# Shaping a minibinder for gamma-glutamylcyclotransferase

The target is gamma-glutamylcyclotransferase from Paraburkholderia: MNSSNEFSYFAYGSNMSVRRIAVRLPSATVVTTGFVTGYKLAFDKLSKKDGSGKCDCEHTGDVGDRVYGVIFSVAHSERLALDTFEGAGKGYEPLSIRVETANGGMYALTYVATKKQPGLLPYHWYKQHVLVGAREANLPEDYVRTIEAVISIDDPDVVRTETELRTYSAG

The starting binder is: QRRPLTFKERVARRLAAAAVRLEEVREEIARTGTEGDRRMQRILRRAERDFERAAQRYADVFGSTV

Co-folded model of the target and the binder:
């Protein structure tokens, strides 16, 4: 079966930019964009590394809620690496989710938070990763504006901030 | 490959390579039915250990993000 060589991965957080994901997953290619109904984008996943909030695709069950993202095709041989990069078993869990696209619904692998905490705020550099990806994918402007409106904070680790934002430097 | 990878990029690529190698070994064992073969089990354990080391280095440097 041709599909056994690759799988679909739905990125809705910091991995929506192909520039960012290609370093980790050389096989990743953009298929399309889409959304999942009954979910809301939240920054409620606790990062044990730095204490900030990271993205989560939070199930609400409300038909008016959507999370937009990018569907990548990824080689099956890179699945274990993807699981590890996404923190499967370490605060996230994999989930097969139905994504609505311009060409109809399709299932894709995504990752949802298991270590959640209310009141978390993302660091500015993390929110920037999400925003750049959303803009590169041409996600709906009103959706992008909701991300822009999320309150974010400065990371006290100046070196980490510089390192993370270097992704968007010229060159 | 116009520029050398940064330290963080090298850590991520080592994890990716170790994961691919582990999957290759698993696939070979499944394809050939050699689950009980001592040599194949030693190769599998080495690939698993290499992957676990690379995953630990990745976690030490990055942490997980979606």
């Amino acid at each position: 079966m041709n599909s056994s060589n690759e799988f679909s991965y739905f990125a809705y957080g910091s991995n929506m930019s192909v520039r960012r994901i290609a370093v980790r997953l050389p096989s990743a290619t953009v298929v399309t964009t889409g959304f999942v109904t009954g979910y809301k984008l939240a920054f409620d996943k606790l990062s044990k590394k730095d204490g900030s909030g990271k993205c989560d695709c939070e199930h609400t069950g409300d038909v008016g809620d959507r999370v937009y993202g990018v569907i990548f095709s990824v080689a099956h041989s890179e699945r274990l690496a993807l699981d590890t990069f996404e923190g499967a078993g370490k605060g996230y869990e994999p989930l097969s989710i139905r994504v609505e696209t311009a060409n109809g619904g399709m299932y894709a692998l995504t990752y949802v938070a298991t270590k959640k905490q209310p009141g978390l705020l993302p660091y500015h550099w993390y929110k920037q990763h999400v925003l750049v990806g959303a803009r590169e994918a041409n996600l709906p402007e009103d959706y992008v504006r909701t991300i822009e409106a999320v309150i974010s904070i400065d990371d006290p680790d100046v070196v980490r901030t510089e390192t993370e934002l270097r992704t968007y430097s010229a060159g | 490959q116009r520029r050398p990878l940064t330290f963080k990029e090298r850590v991520a690529r080592r994890l990716a390579a170790a994961a691919v190698r582990l999957e290759e070994v698993r696939e070979e064992i499944a394809r050939t039915g050699t689950e009980g073969d001592r040599r194949m089990q030693r190769i599998l354990r080495r690939a698993e250990r290499d992957f676990e080391r690379a995953a630990q280095r990745y976690a030490d440097v990055f942490g997980s993000t979606v």

Every structure and outcome here is a computed prediction, and none is a laboratory measurement.

## The helical surface around target Leu80

The first candidate makes the substitution Ala19→Tyr in helix 1 of the binder, where alanine rests against the target's Leu80 and Ala81. Predicted affinity is lower than for the starting design, which remains the incumbent, the best design so far. The candidate cannot be placed reliably on the target, probably because a tyrosine ring needs much more room than this position offers.

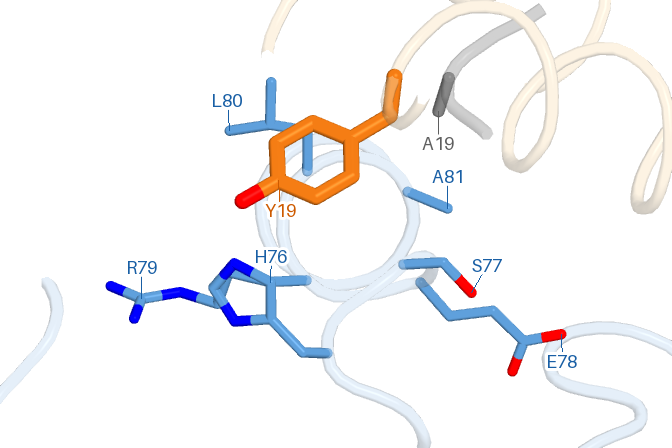
Ala19→Tyr near target Ser77, Leu80 and Ala81, with the old side chain in gray, the new one in orange and target residues in blue. Here and below, any dashes link polar atoms that lie close in one sampled model; the discussion ignores those that don't recur across predictions.

From helix 2, the binder's Phe51 leans on the same target leucine, and Phe51→Gly removes its side chain. The calculation disfavors this and finds no convincing bound arrangement. Glycine gives up a hydrophobic contact and tends to loosen helices, and either effect could be responsible.

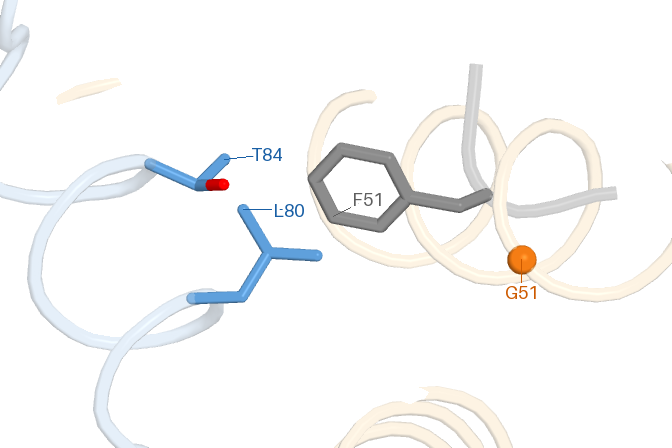
Phe51→Gly beside target Leu80 and Thr84.

Phe51→His replaces the ring touching target Leu80 with a smaller, more polar one. This candidate is also predicted to bind worse, and its placement is uncertain. Together, the two results suggest that the leucine needs a substantial nonpolar partner, so Phe51 stays.

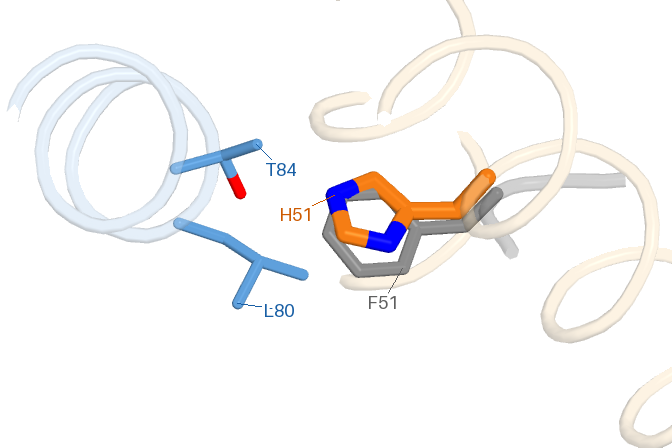
Phe51→His beside target Leu80 and Thr84.

## The binder's C-terminal region

Phe62→Tyr adds a hydroxyl to a helix 2 residue that only grazes the target's Arg24 and Lys49. Predicted affinity is essentially unchanged, and the incumbent stands. Tyr62 has no consistent target partner, which may be why the hydroxyl matters little. Elsewhere, binder Lys8 gains a salt bridge to target Glu164, while binder Val66 loses a backbone hydrogen bond to target Tyr126.

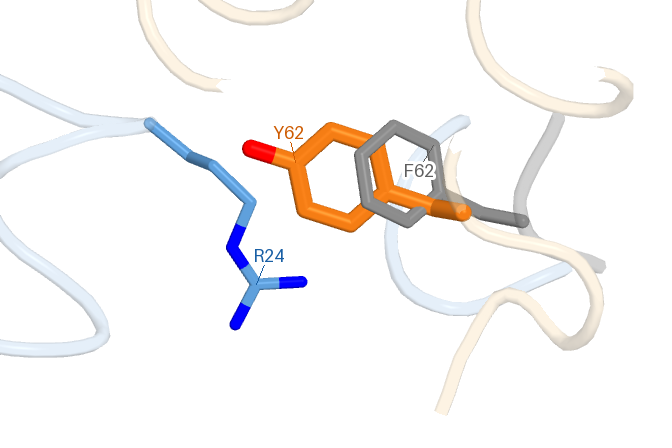
Phe62→Tyr with target Arg24.

In the tail after helix 2, Ser64→Glu puts a negative charge where serine brushes the target's Lys45, Phe85, Glu86, Gly87 and Tyr92. The calculation has no real preference, so serine is retained. The glutamate makes only glancing contact with target Lys45, Lys54, Phe85 and Lys90. Having lysines nearby is apparently not enough to establish a useful charge pair.

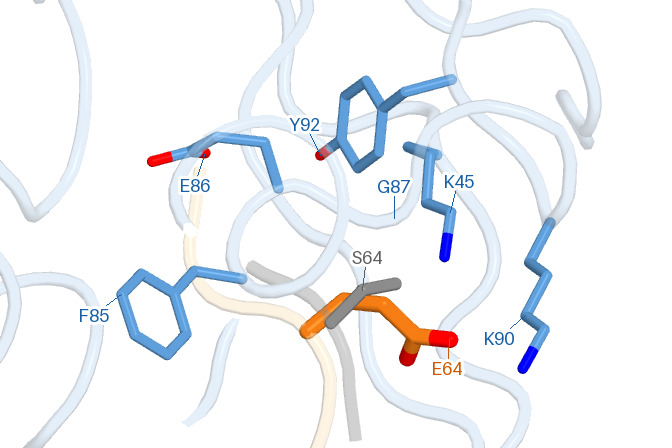
Ser64→Glu among target Lys45, Phe85, Glu86, Lys90 and Tyr92.

## The C-terminal half of helix 1, and the tail

Arg26→Tyr changes a helix 1 residue that just reaches target Leu80. The substitution is disfavored by the calculation and set aside. No dependable complex emerges, and arginine's faint contact does not explain the loss.

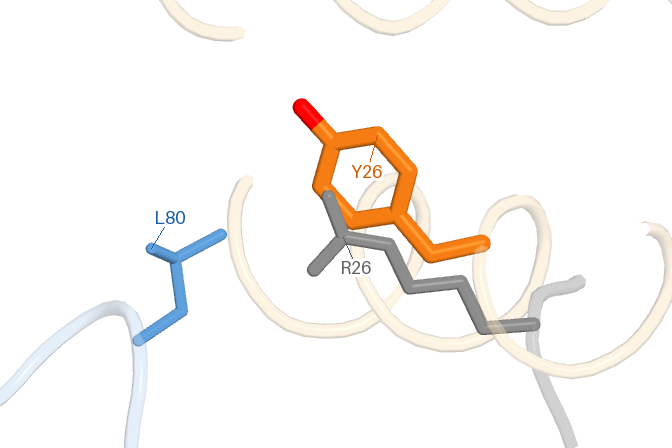
Arg26→Tyr near target Leu80.

One helical turn back, Glu23→Tyr replaces an acidic side chain that lies against target Leu80. Predicted affinity is far higher, and this candidate becomes the incumbent. Tyr23 sits against the target's His76 and Ser77 instead, where a broad aromatic face plausibly fits better than a carboxylate that is costly to pull out of water. The gain comes even though binder Val66 loses its backbone hydrogen bonds with target Ser14.

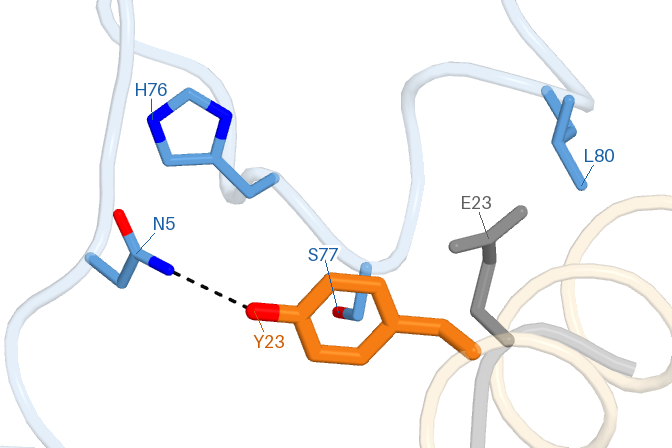
Glu23→Tyr with target His76, Ser77 and Leu80.

Starting from that incumbent, Tyr23→Asp exchanges the ring on target His76 and Ser77 for a short acid. The result is predicted to bind far worse. Asp23 still meets Ser77 but no longer reaches His76, which points to the histidine contact as part of tyrosine's advantage. Binder Ala12 also loses its contact with target Phe85, although binder Val66 regains a backbone hydrogen bond to target Ser14.

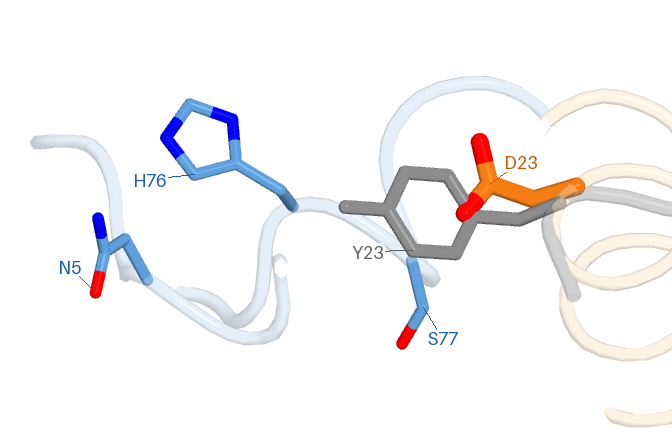
Tyr23→Asp with target Asn5, His76 and Ser77.

Ala19→Ser adds a hydroxyl to the small side chain tucked against target Leu80 and Ala81. The calculation favors it, giving a new incumbent with both Ser19 and Tyr23. Serine stays against Ala81 and forms hydrogen bonds to the target backbone at Ser77 and Ala81. It seems small enough to fit where the helices approach closely, and its hydroxyl finds partners to make up for the water it sheds.

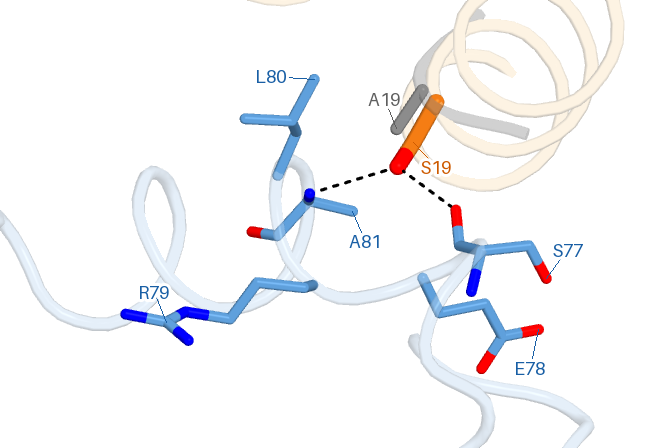
Ala19→Ser along the target stretch from Ser77 to Ala81.

At the tip of the tail, Val66→Pro alters a residue that rests on target Tyr92 in this incumbent. Predicted affinity holds about level, and valine is kept. Pro66 touches target Glu86 and Tyr92, and its backbone forms a hydrogen bond to target Ser14. Proline may simply serve as another compact nonpolar residue, with the added contacts bringing no net benefit.

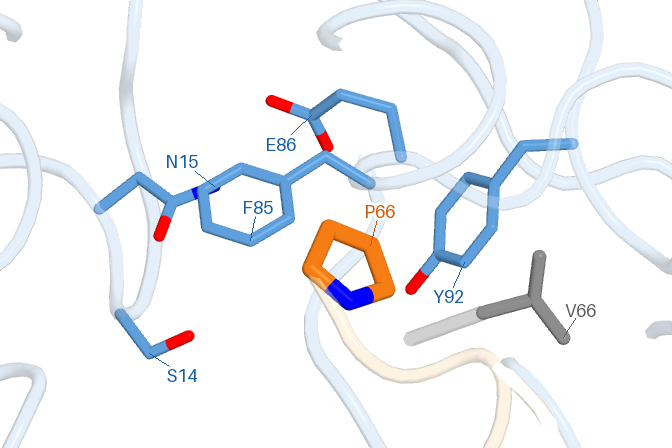
Val66→Pro near target Ser14, Glu86 and Tyr92, with the old binder laid onto the new pose.

Tyr23→Lys puts a flexible, positively charged chain in place of the ring against target His76 and Ser77. This candidate is predicted to bind worse than the incumbent. The binder docks differently, leaving Lys23 in only slight contact with target Pro26. Both signs of charge have now fared worse than tyrosine, so the trouble with the acids is probably more than their negative charge.

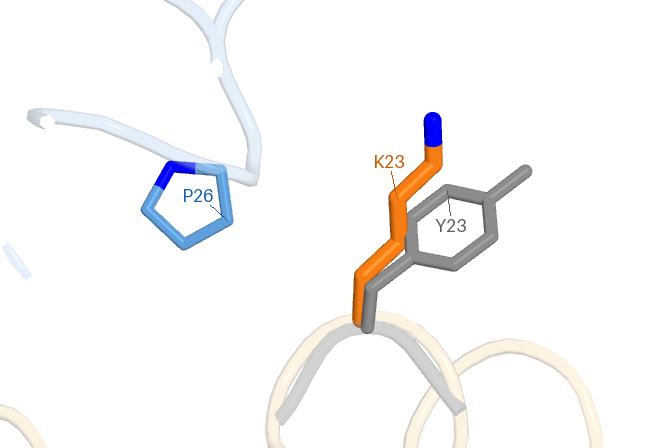
Tyr23→Lys near target Pro26, with the old binder superimposed on the new pose.

## Helix 1 against target Phe85, Arg24 and His76

The binder's Leu15 nestles against target Ala81, Thr84 and Phe85, and Leu15→Glu introduces a charged side chain of similar size. Predicted affinity is far lower, with no trustworthy placement of the binder. The likely cost is twofold: a hydrophobic contact disappears, and a carboxylate faces a largely nonpolar patch.

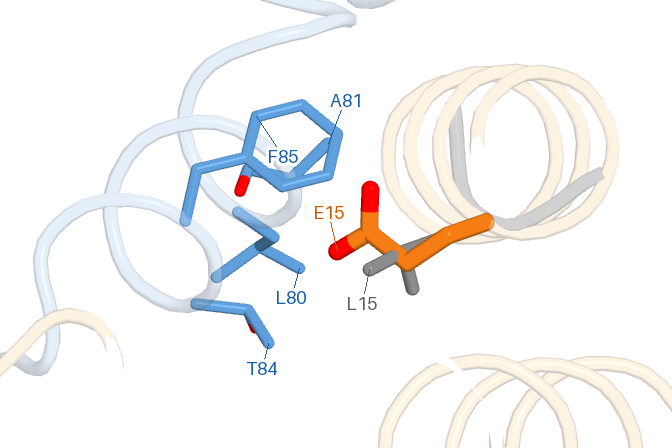
Leu15→Glu near target Ala81, Thr84 and Phe85, with the variant laid onto the earlier design's pose.

Ala12→Arg places a long, positive side chain where alanine contacts the target's Arg24 and Phe85. The calculation strongly disfavors it. The binder shifts, and Arg12 lies against target Val23. Binder Glu9 loses its contact with that valine, while binder Arg13 loses both its hydrogen bond to the valine's backbone and its contact with target Pro26. In the tail, Thr65 gains contacts with target Lys54 and Tyr126 and a backbone hydrogen bond with target Phe85. Arginine appears to fit poorly in alanine's space, displacing its neighbors on the helix.

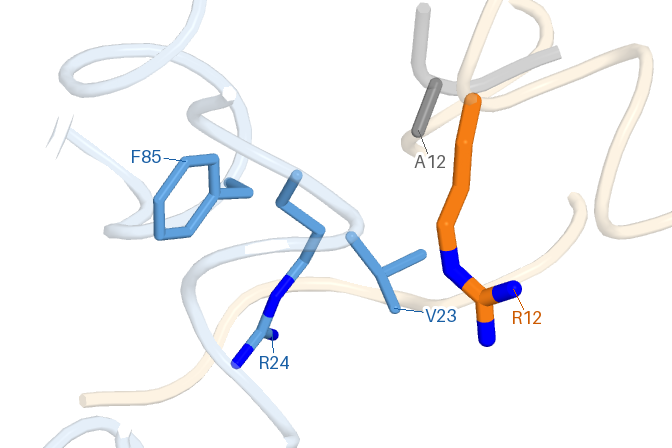
Ala12→Arg with target Val23, Arg24 and Phe85.

Tyr23→Phe removes just the hydroxyl from the ring on target His76 and Ser77. The two designs are predicted to bind about equally well, and the incumbent keeps tyrosine. Phenylalanine preserves both contacts, suggesting that the aromatic ring does the work and the hydroxyl is dispensable.

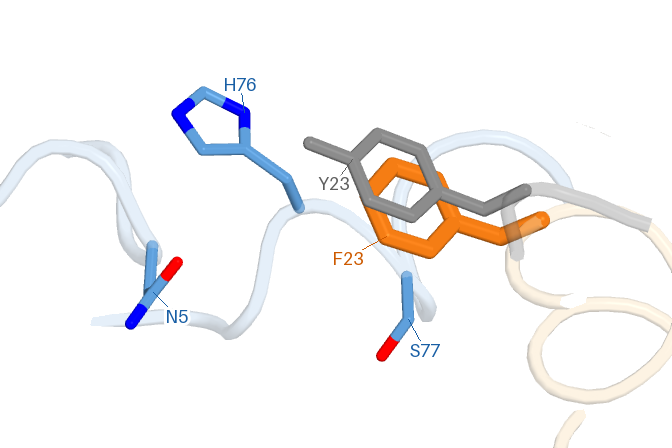
Tyr23→Phe with target Asn5, His76 and Ser77.

Ala12→Lys brings a slimmer positive side chain than arginine to the alanine site beside target Arg24 and Phe85. Predicted affinity is much lower than the incumbent's. Lys12 presses against Arg24, putting like charges close together. Both substitutions at this position are consistent with a site that tolerates long cationic residues poorly, though they do not separate size from charge.

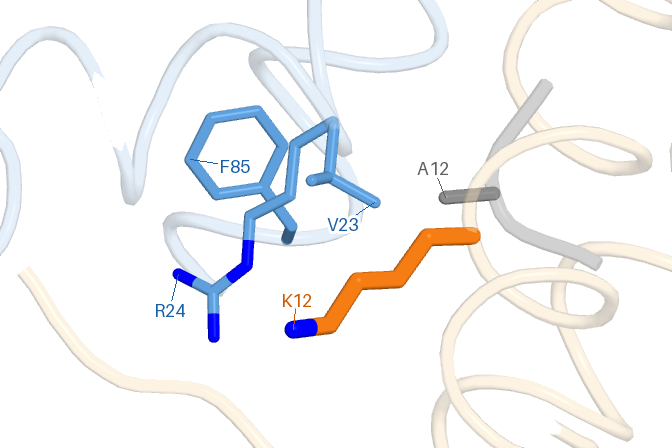
Ala12→Lys with target Val23, Arg24 and Phe85.

## The rim and center of the interface

Val61→Leu lengthens a helix 2 side chain that has no stable contact with the target. This candidate is predicted to bind better and becomes the incumbent, adding Leu61 to Ser19 and Tyr23. The leucine itself only skims target Lys49. Near the binder's other end, Arg3 gains a hydrogen bond to the backbone of target Arg166, and binder Thr6 settles against target Thr163 and Arg166. Leucine suits helices better than valine and might subtly change how the binder sits, but its own contacts do not explain the gain.

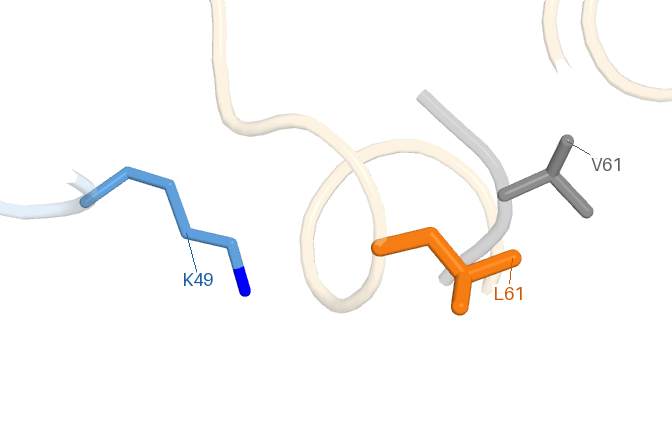
Val61→Leu near target Lys49.

Val66→Ser makes the tail's tip polar. In the current incumbent, valine lies among target Tyr12, Tyr92 and Tyr111, with backbone hydrogen bonds to target Ser14 and Tyr126. Predicted affinity scarcely moves, so valine stays. Ser66 keeps those bonds and the Tyr92 contact, adding side-chain hydrogen bonds to target Tyr12 and Glu86 and a backbone one to Tyr92. Binder Thr65 also bonds to target Ser14. The new bonds may only offset the lost nonpolar packing and the cost of displacing water.

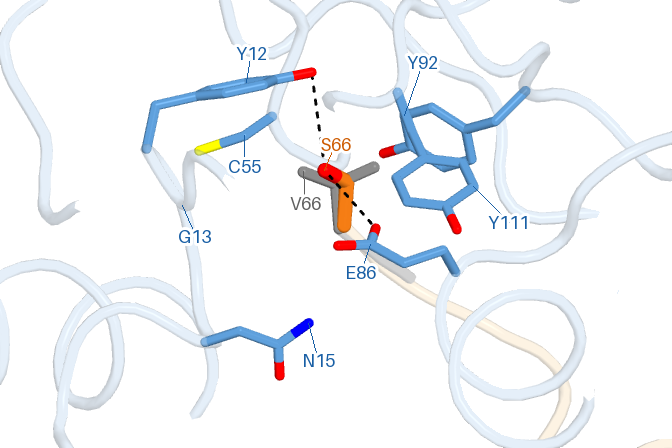
Val66→Ser among target Tyr12, Glu86, Tyr92 and Tyr111.

Gln1→Asn shortens the binder's first residue, which has only a marginal contact with target Gly171. The calculation is indifferent, and the incumbent is unchanged. Asn1 finds no lasting partner, as might be expected of a loose chain end.

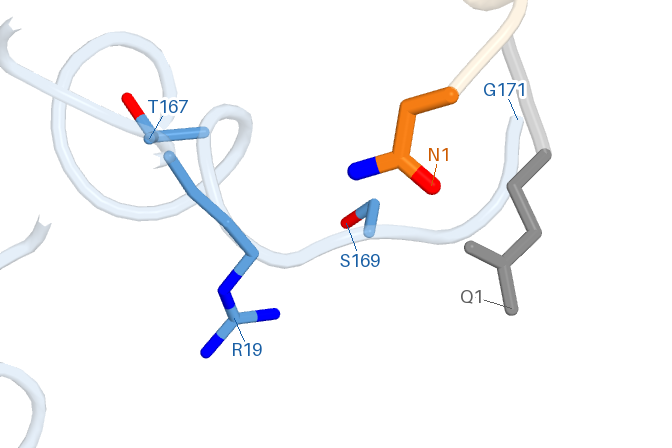
Gln1→Asn near target Arg19, Thr167, Ser169 and Gly171.

Ser19→Asp puts a carboxylate where serine touches target Ala81 and bonds to the target backbone at Ser77 and Ala81. It is heavily disfavored by the calculation, and no reliable complex is found. Charged aspartate cannot donate a hydrogen bond from its side chain as serine can, and it is also larger. Alongside the tyrosine result, this suggests a tight site suited to small, uncharged residues.

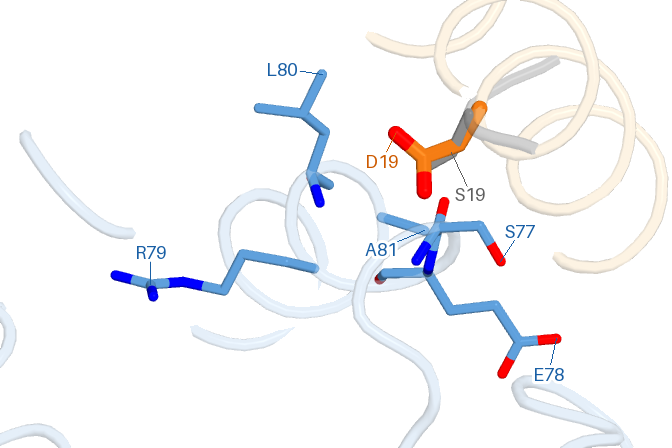
Ser19→Asp along target Ser77 to Ala81, with the variant laid onto the earlier design's pose.

## What this target wants from a binder

The best design of the series combines Ala19→Ser, Glu23→Tyr and Val61→Leu. It is predicted to bind far better than the start, and its interface is modelled with confidence.

Its sequence is: QRRPLTFKERVARRLAAASVRLYEVREEIARTGTEGDRRMQRILRRAERDFERAAQRYADLFGSTV

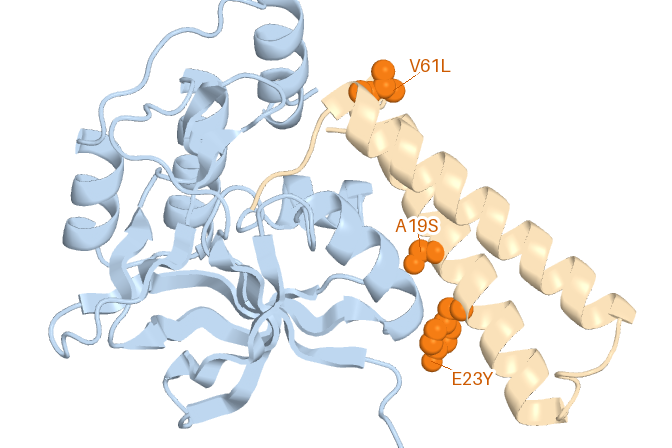
The whole final complex, with the target in pale blue, the binder in pale orange and the side chains that differ from the start as orange spheres.

The predictions favor a helix 1 face with small and large side chains in alternation. Position 12 suits alanine against target Arg24 and Phe85, and position 15 suits a hydrophobic residue such as leucine against target Ala81, Thr84 and Phe85. Position 19 does best with serine, small and able to bond to the target backbone, while position 23 prefers an aromatic ring, tyrosine or phenylalanine, on target His76 and Ser77. On helix 2, phenylalanine at 51 covers target Leu80. Leucine at 61 and arginine at 26 are also preferred over the alternatives tried, for less evident reasons.

The calculations argue against long positive side chains at binder position 12, acids at 15 or 19, bulk at 19, either charge at 23, and a smaller or more polar residue at 51. The substitutions tried at 1, 62, 64 and 66 make little difference, even when they add hydrogen bonds. Predicted affinity depends most on matching size and polarity where the binder's first helix meets the target.